The site on this target, the HigA family addiction module antidote protein from Pseudomonadota, poses a mixed chemical problem. Its helices present mostly hydrophobic side chains along with an aspartate, and next to them a short glycine-serine-threonine loop offers polar backbone. A binder has to cover the greasy surface without leaving the polar groups it buries short of partners.

The target sequence is: MKMHNPPHPGEMIEGILEDLGLGIREFARALNVSPSTVQRLVACKAAISPEMAVKLAAVLGSTPAMWLRLQAAYDLGKAEENVDVSNLTKLYKPDPISLHS

The starting binder, a nanobody (VHH), is: QVQLVESGGGLVQPGGSLRLSCVASGFTTSGYILGTMGWFRQAPGKEREGLSLINLYTGITTSYSDSVKGRFTISRDNAKNTVYLQMNSLKPEDTAVYYCVAIGFSPFSIRAYWGQGTQVTVSS

Folding the sequences together gives this model.
Amino acid sequence: MKMHNPPHPGEMIEGILEDLGLGIREFARALNVSPSTVQRLVACKAAISPEMAVKLAAVLGSTPAMWLRLQAAYDLGKAEENVDVSNLTKLYKPDPISLHS
Amino acid sequence: QVQLVESGGGLVQPGGSLRLSCVASGFTTSGYILGTMGWFRQAPGKEREGLSLINLYTGITTSYSDSVKGRFTISRDNAKNTVYLQMNSLKPEDTAVYYCVAIGFSPFSIRAYWGQGTQVTVSS
């Protein structure tokens, strides 16, 4: 659903850079990465790697785990849109109450 | 409502020191978790300059702006939701409005909040 889909983390990063008045080159220097790395990130063309999550937490705050959680939420939302589960075989799950009878 | 209130600005002679404070409030009702605070400044006719940010969980700071490195120190008091900027060896070029910033985090967005600013004037 559109309103419940988590945004790409790159959109969030772009938004905070606008809020702080920081440019791509300033942010790249803070992260010790190339400007093209930041450009791909804010253009939503790169996922947050664990290494990038550590850098983002150090520069913008929060924790590396939170940054990875934002990425995972986005990836899961996309997978749920793209993966058709209607043709998958549902493995039997016994009724928990009757399992011992 | 989220509020950031700066204090401690004023007039000081070159070579002097000032300590700025910024108190954050209202985050518990905003839906955002306060994760980072820091300082920016804007001198007359110049662009806003980021000075440093401090991670409120770890206490680790970003690199300081080259213009203030070695002279300014950011610190925190989480019990009071307060950050400080200790400014030593002040120069006339440090004259600016100093702004506190706080970064709030939620599962769906990251947002900056700004104080009203406090004037620092370094003049003999």

Nothing here is measured in a lab: the structures are computed, and each effect is judged from the predicted interface. Numbering runs sequentially along each chain and follows no antibody scheme. Target residues are always labelled as such, and all others belong to the binder. Each trial is made on the parent, meaning the best design so far.

## Trial 1: positions 36 and 110

T36->F/I110->M is predicted to bind far worse than the parent. In the parent, T36 of CDR1 rests against target L60 and hydrogen bonds to its backbone, while I110 of CDR3 sits among target M12, I16 and W67. The variant cannot be placed reliably, so its contacts are unknown. Phenylalanine removes a hydroxyl and adds bulk, and methionine trades a branched shape for a longer, flexible one. Either could be responsible, and neither is kept.

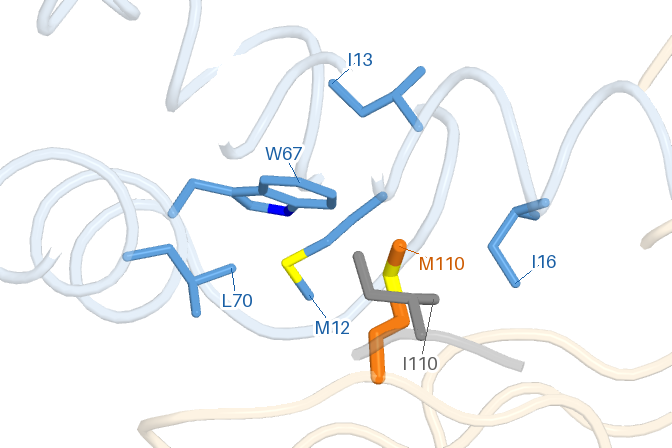
I110->M near target M12, I16 and W67, with the old side chain in gray, the new one in orange and target residues in blue. Throughout, dashed lines are the polar contacts of just the one model drawn; the text follows the consensus of the predictions, so the two can differ.

## Trial 2: positions 111 and 112

With R111->H/A112->K, predicted affinity decreases sharply, and the parent stays. In CDR3, R111 only grazes target I16 and D19, but A112 lies against target D19 and hydrogen bonds to it through its own backbone. A lysine near an aspartate looks attractive on paper, yet no dependable binding arrangement emerges. Perhaps this close approach leaves room only for a small side chain, although the histidine may also contribute.

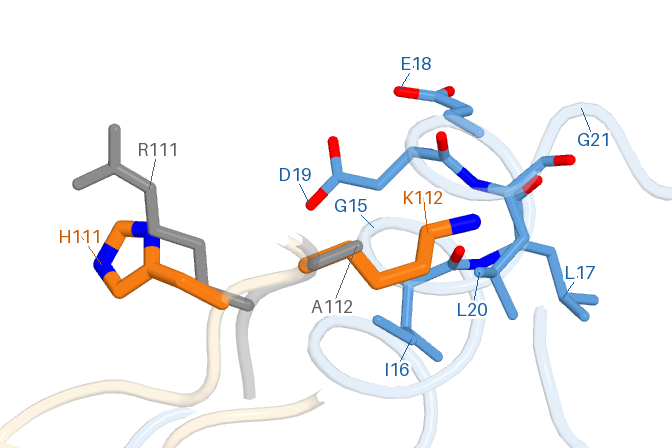
R111->H/A112->K laid onto the parent's pose, near target I16, D19 and L20.

## Trial 3: position 111

R111->K leaves predicted binding about the same. Lysine keeps the positive charge and brushes target I16 and D19 as arginine does, which fits a loosely engaged position. Elsewhere, T36 loses its packing against target L60 at no evident net cost. The parent keeps its arginine.

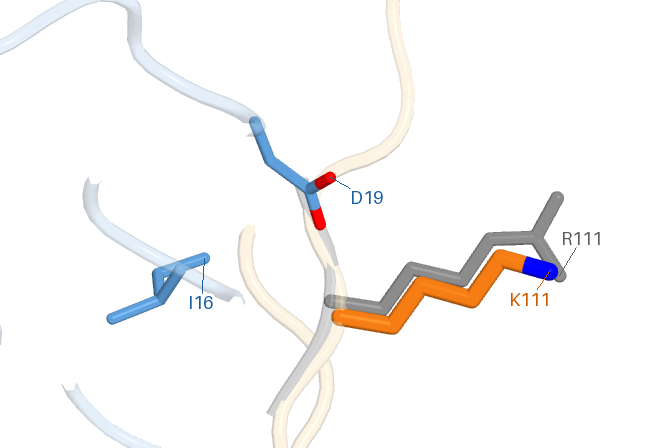
R111->K beside target I16 and D19.

## Trial 4: position 53

Predicted binding is weaker with L53->M. This CDR2 residue makes only glancing contact with target V59 before and after, so the contacts do not explain the loss. Leucine stays.

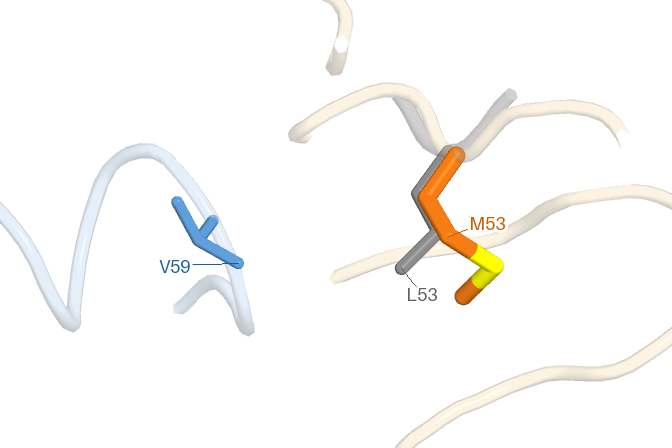
L53->M beside target V59.

## Trial 5: position 105

F105->Y is predicted to bind worse. The CDR3 phenylalanine lies across target G61 and S62 and against target W67. Tyrosine gains a hydrogen bond to the backbone of target L60 and packs against target S62 and M66, but gives up target G61 and W67. Accommodating the hydroxyl seems to shift the ring off a better seat, and the new bond apparently does not repay that. F105 is retained.

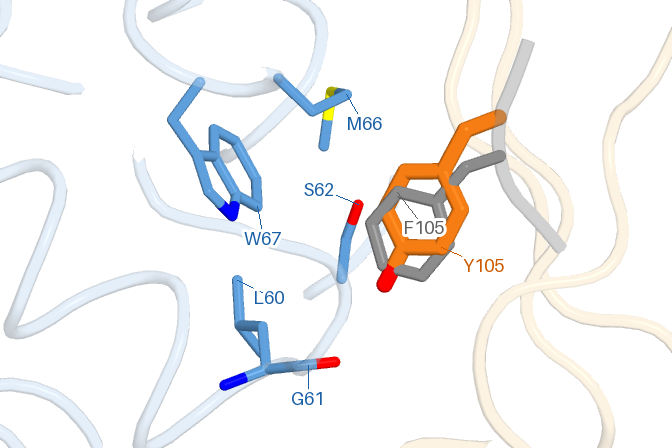
F105->Y among target L60, G61, S62, M66 and W67.

## Trial 6: positions 105 and 109

F105->K/S109->L brings a large decrease in predicted affinity and is dropped. The variant has no trustworthy pose to inspect. Lysine puts a charge where an aromatic ring meets target W67, which is plausibly costly. Leucine also enlarges a CDR3 serine that only skims target M12, and the two effects cannot be separated.

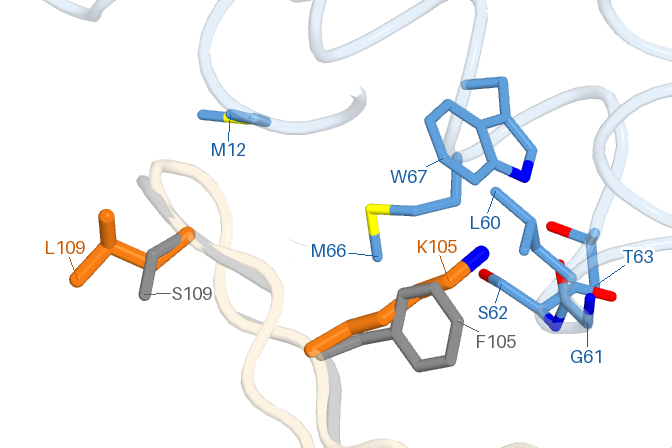
F105->K/S109->L overlaid on the parent's pose, with target M12, G61, S62 and W67.

## Trial 7: positions 111 and 112

For R111->N/A112->H, predicted binding is much weaker, and the complex is too uncertain to read. Asparagine removes the positive charge near target D19, and histidine puts a ring where alanine fits against that aspartate. As in trial 2, crowding at position 112 is a reasonable guess, but both pairs also remove the arginine. The parent is unchanged.

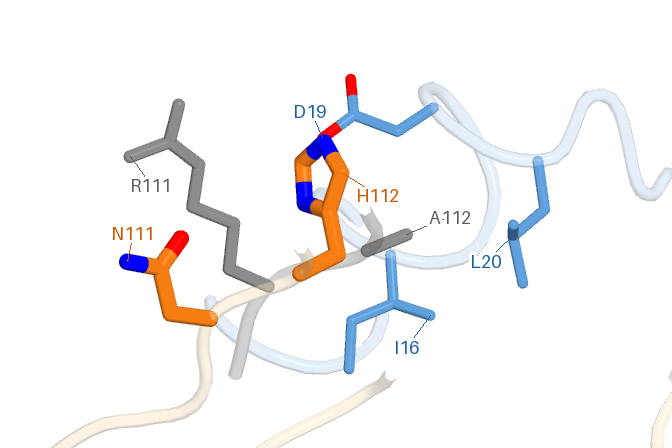
R111->N/A112->H near target I16, D19 and L20.

## Trial 8: position 32

Y32->L is predicted to bind better. Neither tyrosine nor leucine at this CDR1 position holds a steady contact with the target. The gains appear in CDR3, where F108 now packs against target M3 and R111 forms a salt bridge with target D19. The effect is presumably indirect, perhaps because a smaller side chain lets the loops settle differently. This variant becomes the parent.

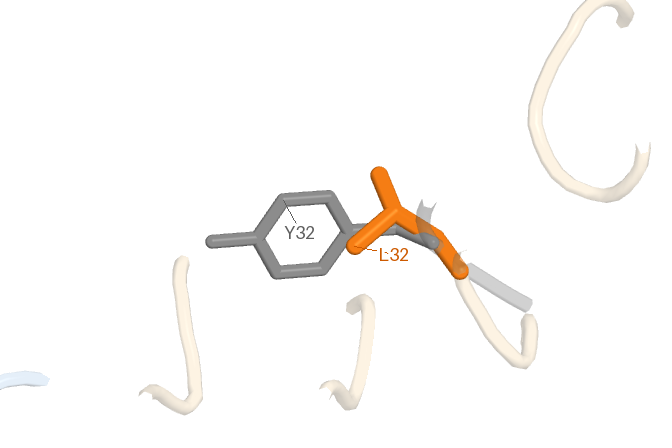
Y32->L, with no target residue close enough to be drawn.

## Trial 9: positions 105 and 108

Predicted affinity decreases steeply with F105->P/F108->L, so neither substitution is kept. The pair removes two CDR3 rings, one lying on target G61, S62 and W67 and the other on target M3, and the variant finds no convincing placement. Proline also restricts the backbone, so the loop may lose its shape as well as contact surface.

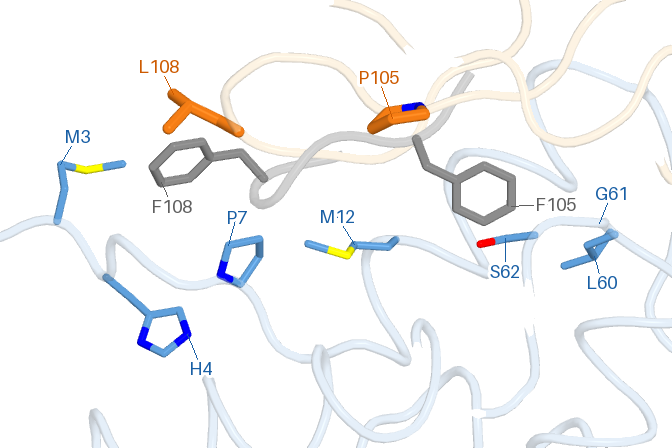
F105->P/F108->L with target M3, H4, G61 and S62.

## Trial 10: position 108

F108->L alone is predicted to bind worse. Leucine loses the packing against target M3 and only brushes target P6, P7 and M12, suggesting that it covers this N-terminal stretch less well than a broad ring. The loss is smaller than in trial 9, which implies that the proline there adds damage of its own. F108 stays.

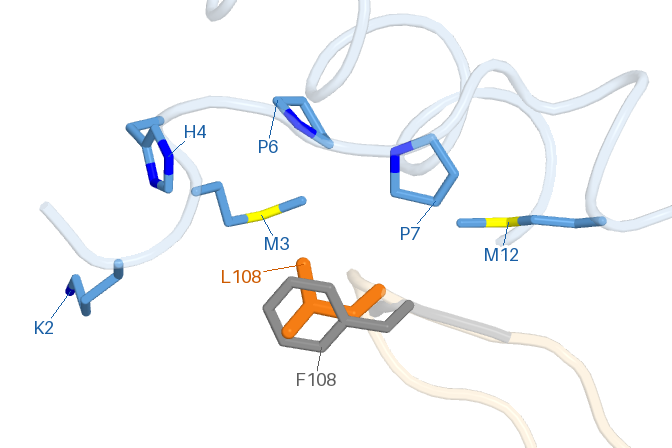
F108->L near target M3, P6, P7 and M12.

## Trial 11: positions 33 and 105

With I33->M/F105->I, predicted binding is weaker. I33 in CDR1 has no persistent target contact, whereas methionine reaches target S62. Isoleucine at 105 also touches target S62 but loses target G61 and W67. Farther away, Y57 of CDR2 comes off target T63, and F108 off target M3. The added contact apparently cannot offset these losses, and the pair is discarded.

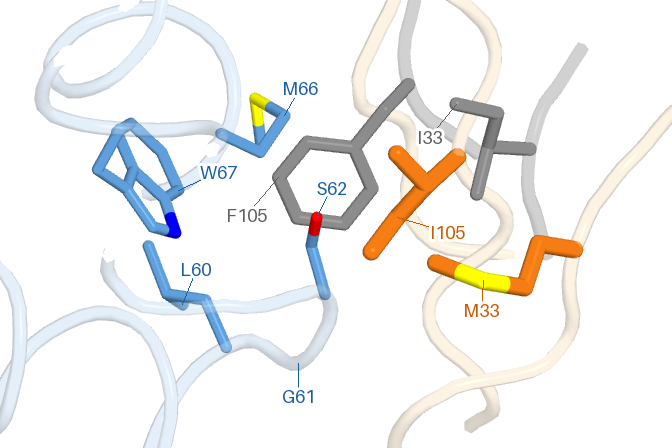
I33->M/F105->I near target G61, S62, M66 and W67.

## Trial 12: positions 105 and 107

F105->V/P107->G is predicted to bind far worse and is not carried forward. Without a reliable pose, the explanation rests on the parent. Valine is probably too short to span target G61, S62 and W67 as the ring does. Glycine removes a proline that packs against target M3, and may also make CDR3 floppier.

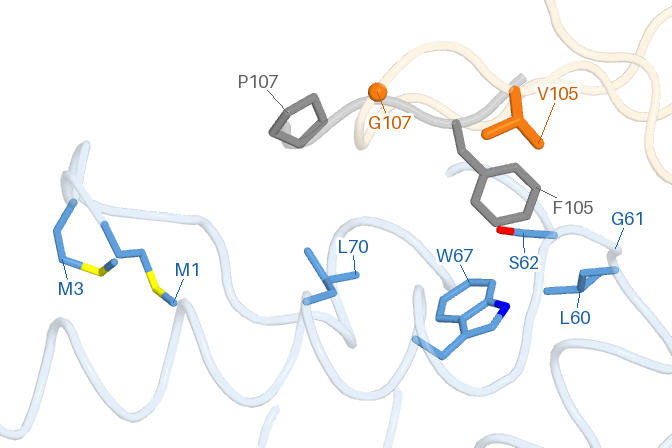
F105->V/P107->G with target M3, G61, S62 and W67.

## Trial 13: positions 107 and 110

Predicted affinity decreases with P107->H/I110->V. Histidine exchanges the proline's packing on target M3 for a faint touch on target L70. Valine, one carbon smaller than isoleucine, still meets target I16 and W67 but no longer target M12. Y57 also loses contact with target S62. Both substitutions thin the hydrophobic packing, so either may account for the result, and the parent stands.

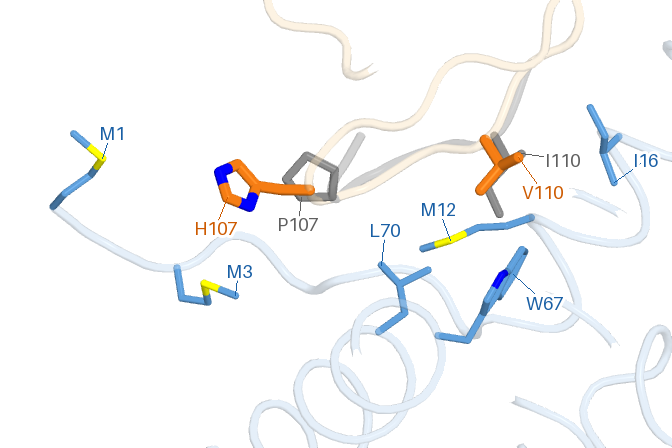
P107->H/I110->V among target M3, M12, I16, W67 and L70.

## Trial 14: position 111

R111->K, now made on the parent carrying L32, is predicted to bind worse. Here arginine packs against target D19 and forms a salt bridge with it, whereas lysine only grazes target I16 and D19. The contact of Y57 with target S62 goes too. The same substitution is neutral in trial 3, probably because there is no salt bridge to lose there. Once that bridge exists, arginine's reach and broad guanidinium group seem to matter beyond its charge. R111 stays.

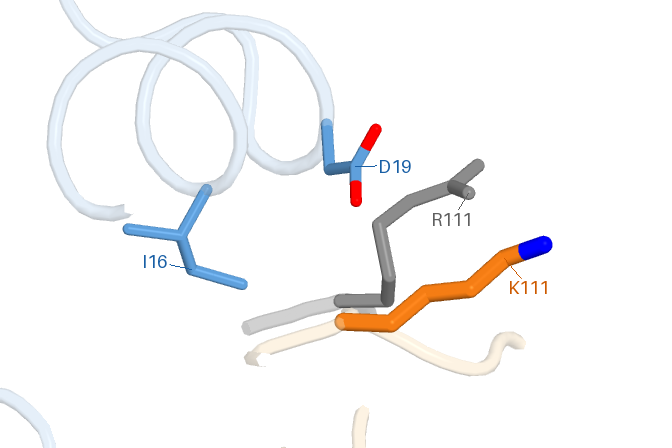
R111->K next to target I16 and D19.

## Trial 15: positions 105 and 106

F105->K/S106->I makes predicted binding far weaker, with no well-defined complex, and is set aside. Lysine again replaces the ring against target W67, while isoleucine adds bulk to a serine that lightly touches target M12 and L70. The resemblance to trial 6 casts suspicion on the lysine, though it is never tested alone.

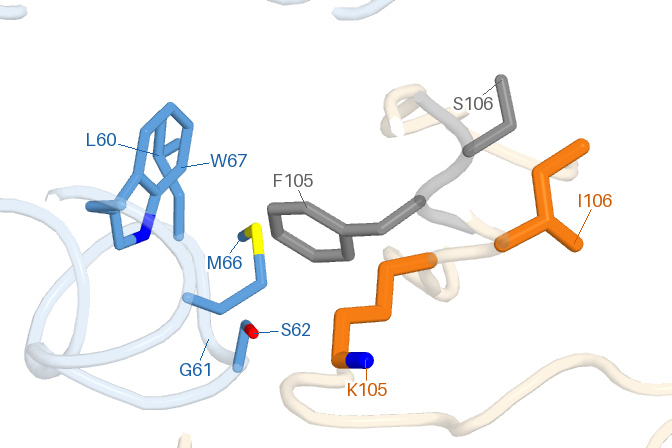
F105->K/S106->I near target G61, S62, M66 and W67.

## Trial 16: positions 36 and 60

With T36->S/I60->L, predicted affinity increases greatly. In the parent, T36 packs against target L60 and hydrogen bonds to the backbones of target L60 and G61. Serine keeps only the bond to target L60, but its neighbour G35 gains a backbone-to-backbone hydrogen bond with target S62. F108 leaves target M3 and now lies against target H4.

Removing threonine's methyl group may let CDR1 fit more closely against the target loop while preserving the hydroxyl. Binder position 60, in CDR2, has no steady target contact as either residue, but an indirect contribution cannot be excluded. Both substitutions pass into the new parent.

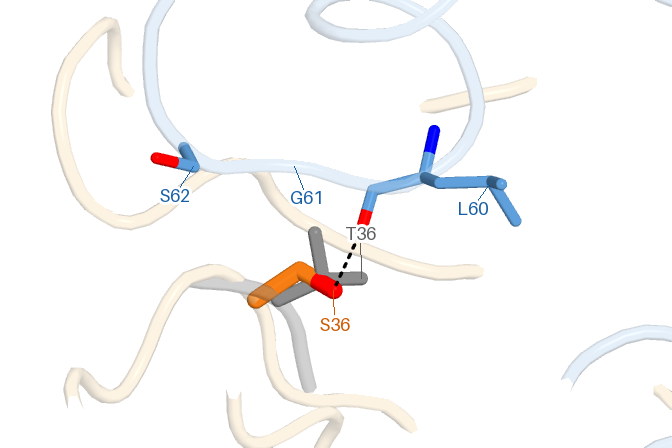
T36->S beside target L60, G61 and S62.

## Trial 17: positions 106 and 108

S106->R/F108->L is predicted to bind much worse. S106 skims target M12 and L70, whereas arginine finds no stable partner on the target. Leucine at 108 packs against target M3 and P6 in place of the ring's contact with target H4, and R111 loses its packing on target D19. F108->L is already unfavourable in trial 10, on an earlier parent, and a large charged residue beside hydrophobic surface may add to the cost. Neither is kept.

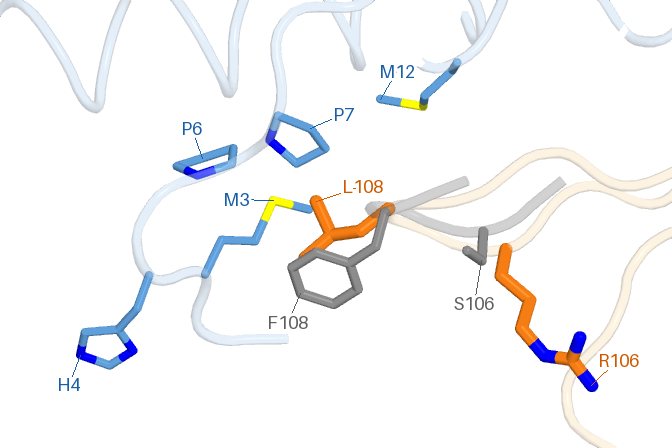
S106->R/F108->L near target M3, H4, P6 and M12.

## The resulting design

The best design overall comes from trial 16. It carries Y32->L/T36->S/I60->L and is predicted to bind far better than the starting nanobody, with a confidently modelled interface.

Its sequence is: QVQLVESGGGLVQPGGSLRLSCVASGFTTSGLILGSMGWFRQAPGKEREGLSLINLYTGLTTSYSDSVKGRFTISRDNAKNTVYLQMNSLKPEDTAVYYCVAIGFSPFSIRAYWGQGTQVTVSS

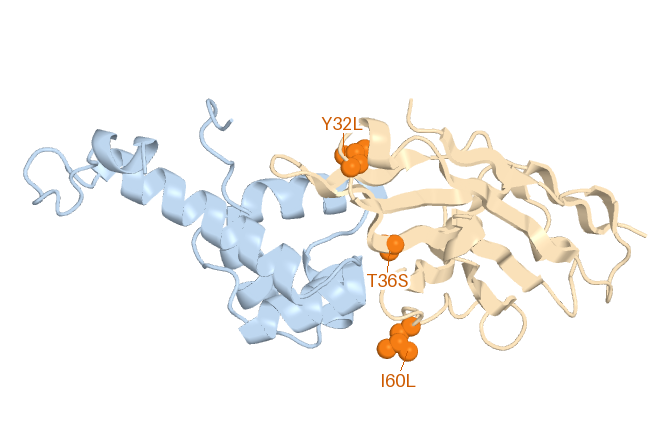
The whole final complex, with the target in pale blue, the binder in pale orange and the side chains of Y32->L/T36->S/I60->L as orange spheres.

## What this target wants from a binder

Over the target's helices, the predictions favor closely fitted hydrophobic side chains. I110 covers target M12, I16 and W67, I103 meets target I16 and L60, and the framework residues F40 and W114 lie on target L20. Phenylalanine is preferred over tyrosine at 105, where it links target W67 with the adjoining loop, and over leucine at 108, by the target's N-terminus.

Around target L60 to T63, they favor hydrogen bonds to backbone from compact residues: G35, S36 and N55, with Y57 packing alongside and binder T62 against target V59. At target D19, they favor arginine at 111 for the salt bridge, beside a small A112 that bonds through its backbone. Several of these positions are never varied, so their roles rest on modelled contacts alone. Leucine is favored at 32 and 53 despite little or no direct contact.

The predictions argue against replacing the ring at 105 and against treating lysine as equivalent to an engaged arginine. Less firmly, since the evidence comes from paired substitutions, they discourage added bulk at 36, 106, 109 and 112, and the loss of P107 or I110.